User: An arginine on one of the target's helices meets both chains of this antibody Fv. The target is a UDP binding domain-containing protein from Thiocapsa rosea.

Target: MLNNSIGVCNSRVLVLGFAFKENCPDLRNTRVIDIIQALREYNIAVDCYDPWIDRTEAKQEYGLDCLPEAPAPGSYDAVILAVAHRDFIAMGATGIRNWAKPTSILYDVKSVLPVGSVDGRL

Starting Fv: VH: EVQLQQSGAELVKPGASVKLSCTASGFTYNNFYIHWVKQRPEQGLEWIGRINMLRGTIKYDPKFQGKATITADTSSNTAYLQLSSLTSEDTAVYYCAREGEETYWGQGTTLTVSS VL: DIVLTQSQKFMSTSVGDRVSVTCKASQNVSYFLAWYQQKPGQSPKALIYSANARESGVPDRFTGSGSGTDFTLTISNVQSEDLAEYFCQQYNRLPFTFGGGTKLEIK

What surrounds that arginine?

Reply: Arg86 forms a salt bridge with L:Glu55, lies against L:Tyr49 and hydrogen-bonds to CDR-H3. H: and L: mark the heavy and light chains, each numbered sequentially; unprefixed residues are the target's. All structures and outcomes here are predictions, and real binding may differ.

User: What does H:Glu102Asp/L:Ser30Phe do?

Reply: It ranks worse than the start, which remains the baseline. H:102 in CDR-H3 only grazes Arg86 as either acid. In CDR-L1, the serine brushes Ala70 and Trp99, while phenylalanine settles against both, plus Pro71 and Pro73. These contacts don't explain the drop.

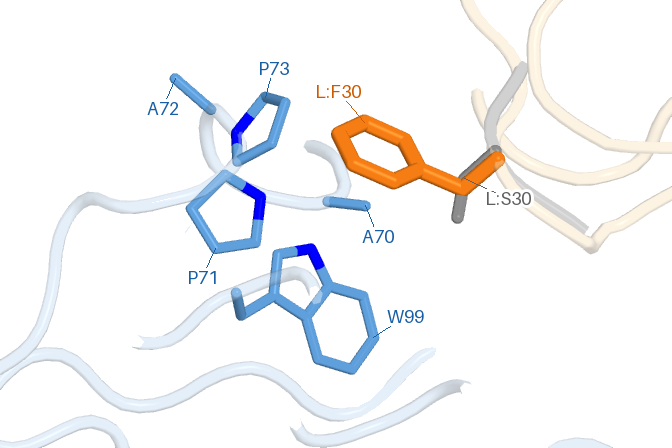
L:Ser30Phe near Ala70, Pro71, Pro73 and Trp99, with the old side chain gray, the new one orange and the target's residues blue. The close-ups each come from a single predicted structure, whose polar contacts are dashed; the text follows the consensus of the predictions, so the two can differ.

User: And H:Asn30Thr/H:Gly100Ser?

Reply: Computed binding falls sharply, and the Fv has no reliable placement. H:Asn30 in CDR-H1 has no lasting target contact, while H:Gly100 in CDR-H3 skims Asn23, Trp52 and Arg86. A side chain might crowd that spot, though either change could be responsible.

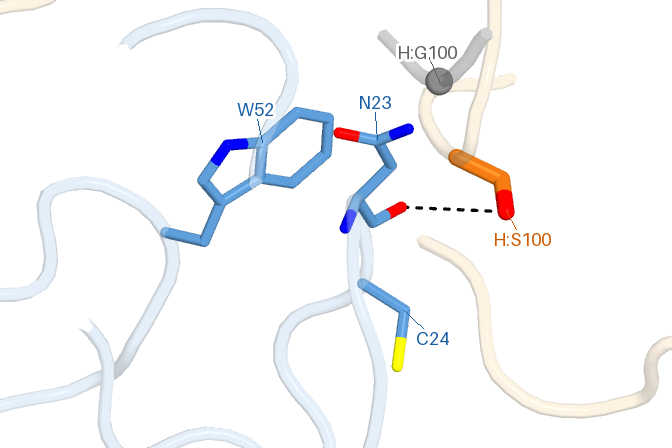
H:Gly100Ser beside Asn23, Cys24 and Trp52.

User: How about H:Asn31Leu/L:Phe32Ile?

Reply: This pair ranks far worse, leaving the complex uncertain. Leucine cannot keep H:Asn31's hydrogen bond to Asp26. L:Phe32 nestles among the target's Tyr49, Pro51, Ala70, Asp87 and Trp99, a largely nonpolar pocket that a smaller, branched isoleucine may fill poorly.

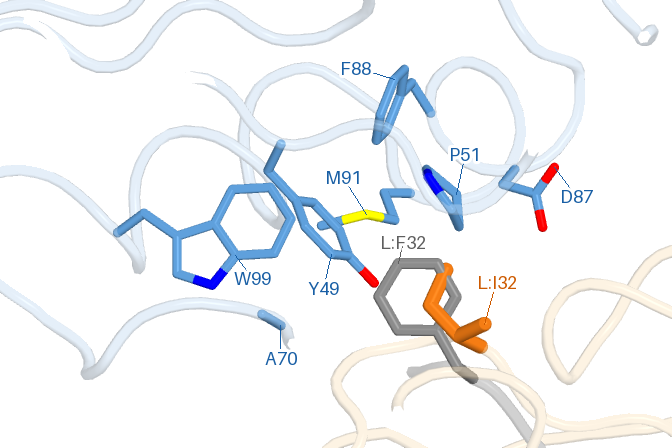
L:Phe32Ile among the target's Tyr49, Pro51, Phe88 and Trp99.

User: What happens with L:Ser30Lys/L:Glu55Asp?

Reply: Computed binding goes down steeply, with no dependable docking. Aspartate keeps the charge of L:Glu55 in CDR-L2 but may be too short to reach Arg86. Lysine also puts a charge near nonpolar Ala70 and Trp99.

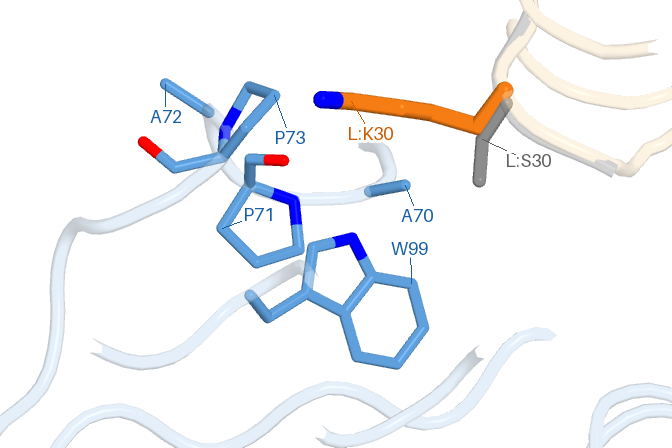
L:Ser30Lys overlaid on the baseline's pose, near Ala70, Pro73 and Trp99.

User: What of H:Gly100Ala/H:Glu101Leu, both in CDR-H3?

Reply: The round ranks far worse, and the binding mode is unresolved. H:Glu101 bonds to Arg86 through its backbone, which leucine could also do, but an acid probably suits that basic neighbor better. Alanine, like serine earlier, may restrict a loop that needs glycine's flexibility.

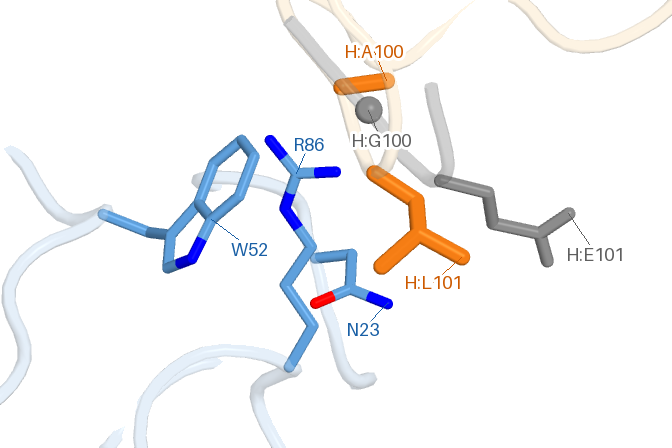
H:Gly100Ala/H:Glu101Leu overlaid on the baseline's pose, with Asn23, Trp52 and Arg86.

User: And H:Tyr33Arg/L:Ser30Leu?

Reply: A large drop in computed binding follows, without a trustworthy structure. H:Tyr33 in CDR-H1 rests on Pro25 and hydrogen-bonds to Trp52's backbone, a combination that flexible, charged arginine may not reproduce. The effect of leucine near Trp99 can't be separated out.

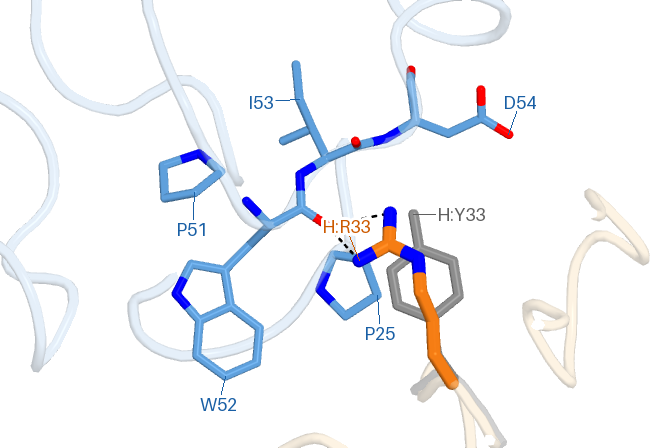
H:Tyr33Arg near Pro25, Trp52 and Asp54.

User: How does H:Glu99Asn/L:Phe32Tyr fare?

Reply: It ranks far below the baseline and finds no convincing position on the target. H:Glu99 in CDR-H3 leans on Trp52, which the shorter asparagine might not reach. Tyrosine adds a hydroxyl that L:Phe32's pocket may have no room for.

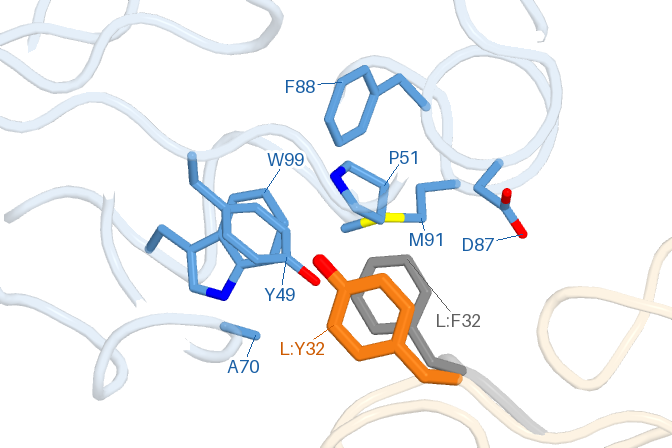
L:Phe32Tyr overlaid on the baseline's pose, among the target's Tyr49, Pro51, Asp87 and Trp99.

User: What about L:Tyr49Trp/L:Asn92Lys?

Reply: Computed binding goes far down, and the arrangement is again unclear. The framework residue L:Tyr49 lies against Arg86, where tryptophan may be too bulky. L:Asn92 in CDR-L3 hydrogen-bonds to Ala70's backbone, a bond the longer lysine could overshoot.

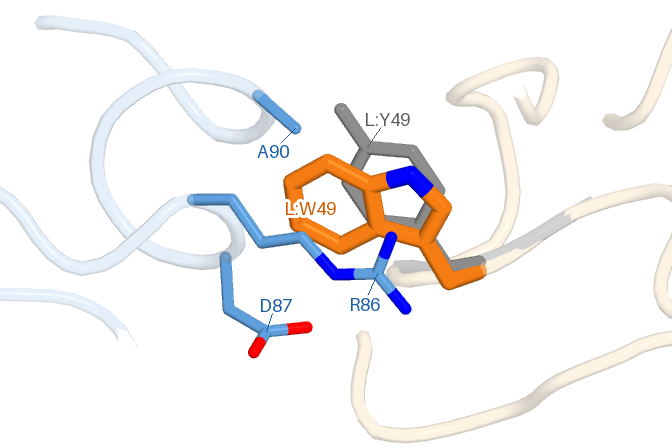
L:Tyr49Trp overlaid on the baseline's pose, beside Arg86, Asp87 and Ala90.

User: And H:Arg55Leu/L:Arg93Ser?

Reply: Much worse is how it ranks, with no settled complex. H:Arg55 in CDR-H2 forms salt bridges with Glu57 and Glu61, which leucine cannot make. L:Arg93 in CDR-L3 only brushes Glu69, so the heavy-chain change is the likelier cause, though both remove a positive charge facing acids.

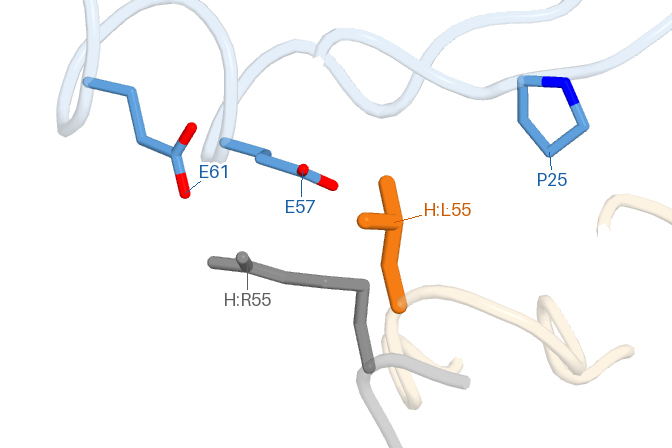
H:Arg55Leu overlaid on the baseline's pose, near Pro25, Glu57 and Glu61.

User: What comes of H:Tyr29Lys/H:Glu99Tyr?

Reply: It ranks about level, so the baseline stays. H:Tyr29 in CDR-H1 touches Lys21, Cys24 and Asp26 and hydrogen-bonds to the last; lysine instead brings a like charge close to Lys21. H:Tyr99 only skims Trp52. Meanwhile Arg86 loses its hydrogen bond with H:Thr103 and gains one with H:Gly100's backbone, so gains and losses may cancel.

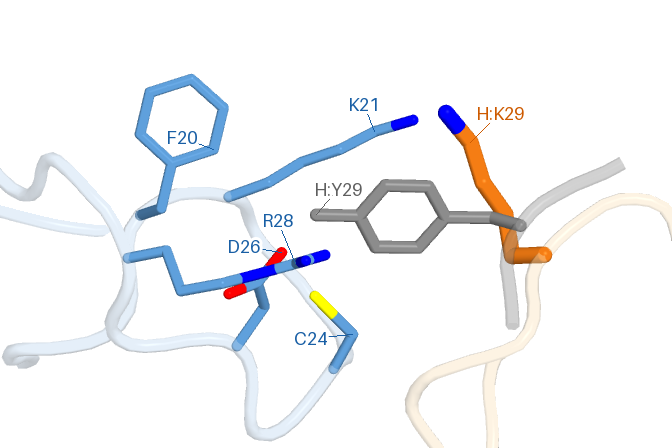
H:Tyr29Lys near Lys21, Cys24 and Asp26.

User: And H:Tyr29Phe/L:Ser30Gly?

Reply: Computed binding drops heavily, and no pose can be trusted. Phenylalanine lacks the hydroxyl that bonds to Asp26, but the previous round loses that bond without an overall penalty. Glycine might loosen CDR-L1; the contacts leave the cause open.

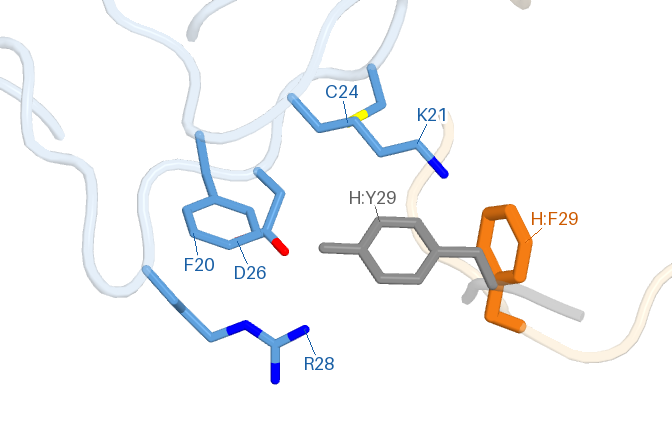
H:Tyr29Phe beside Lys21, Cys24 and Asp26.

User: What does H:Leu54Ile/L:Tyr31Glu give?

Reply: It ranks far worse, with the Fv's position in doubt. H:Leu54 in CDR-H2 merely grazes Arg28. L:Tyr31 in CDR-L1 covers Met91 and Gly95, a nonpolar patch that probably suits a ring better than an acid.

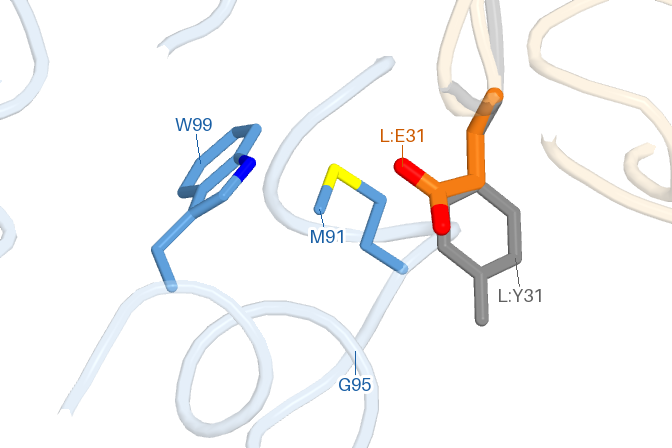
L:Tyr31Glu overlaid on the baseline's pose, by Met91, Gly95 and Trp99.

User: How about H:Leu54Lys/H:Glu99Met?

Reply: Computed binding goes up greatly, and this becomes the baseline. Methionine keeps the contact with Trp52, plausibly offering glutamate's reach without burying a charge. H:Lys54 gives up leucine's faint touch on Arg28 and holds no steady contact, although its charge might complement the nearby acids. Neither change earns the credit alone.

The interface also shifts. H:Tyr33 now lies against Asp54 and Glu57 and hydrogen-bonds to Glu57, while H:Tyr29 lets go of Asp26 and H:Asn31 stops resting on it.

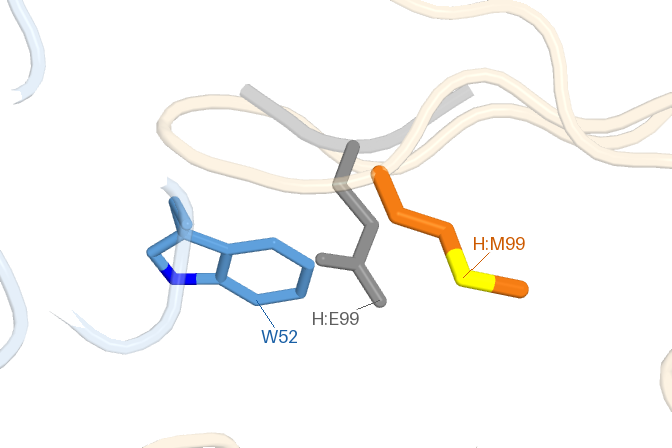
H:Glu99Met beside Trp52.

User: On that baseline, what does L:Ser30Phe/L:Asn52Thr do?

Reply: It ranks better, and both changes are carried forward. Where serine brushes Ala70, Met91 and Trp99, phenylalanine sits against Ala70, Pro73 and Trp99, while L:Phe32 loses contact with Ala70. In CDR-L2, L:Asn52 grazes Ala90, and threonine makes no lasting contact.

Covering that nonpolar surface may help. Yet the same phenylalanine is part of the first round's worse-ranking pair, so the accompanying change or the baseline probably matters.

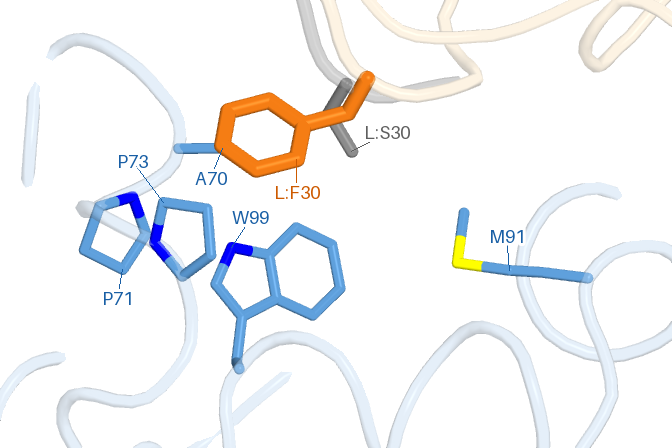
L:Ser30Phe near Ala70, Pro73, Met91 and Trp99.

User: Which design is best overall?

Reply: The one carrying H:Leu54Lys/H:Glu99Met/L:Ser30Phe/L:Asn52Thr. It ranks far better than the start, and its interface is predicted with confidence.

Final Fv: VH: EVQLQQSGAELVKPGASVKLSCTASGFTYNNFYIHWVKQRPEQGLEWIGRINMKRGTIKYDPKFQGKATITADTSSNTAYLQLSSLTSEDTAVYYCARMGEETYWGQGTTLTVSS VL: DIVLTQSQKFMSTSVGDRVSVTCKASQNVFYFLAWYQQKPGQSPKALIYSATARESGVPDRFTGSGSGTDFTLTISNVQSEDLAEYFCQQYNRLPFTFGGGTKLEIK

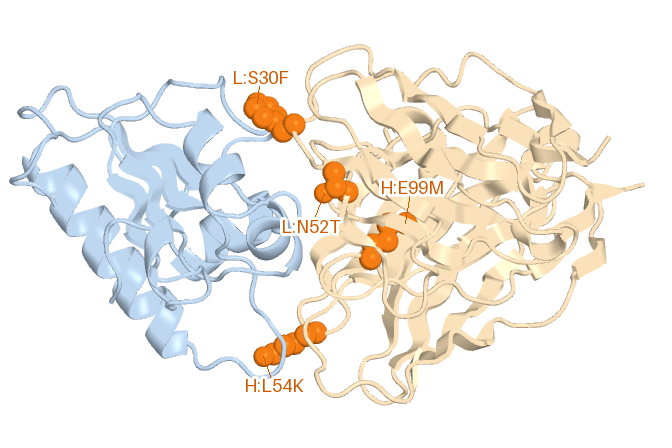
The final complex, with the target pale blue, the binder pale orange and side chains that differ from the start as orange spheres.

User: So what does this target want from a binder?

Reply: Around Arg86, the predictions favor long acids and hydrogen bonds: L:Glu55 supplies the salt bridge, L:Tyr49 a ring, and H:Gly100, H:Glu101 and H:Thr103 the bonds. H:Glu101 also pairs with Lys21, while L:Ser50 and L:Tyr91 hydrogen-bond to Asp87.

The acidic patch of Asp54, Glu57 and Glu61 is best met by the positive charges of H:Arg50, H:Arg55 and H:Lys59, with hydrogen bonds from H:Tyr33, H:Asn52 and H:Thr57. Nonpolar surfaces suit nonpolar partners: H:Met99, L:Tyr91 and L:Phe96 against Trp52, and rings at L:30, L:31 and L:32 across Pro51, Pro73, Met91 and Trp99.

The predictions disfavor pairs that shorten L:Glu55, strip H:Arg55's charge, add a side chain at H:Gly100, or replace H:Tyr33, L:Tyr31, L:Phe32 or L:Tyr49. Since every round combines changes, each caution about a single position remains an inference.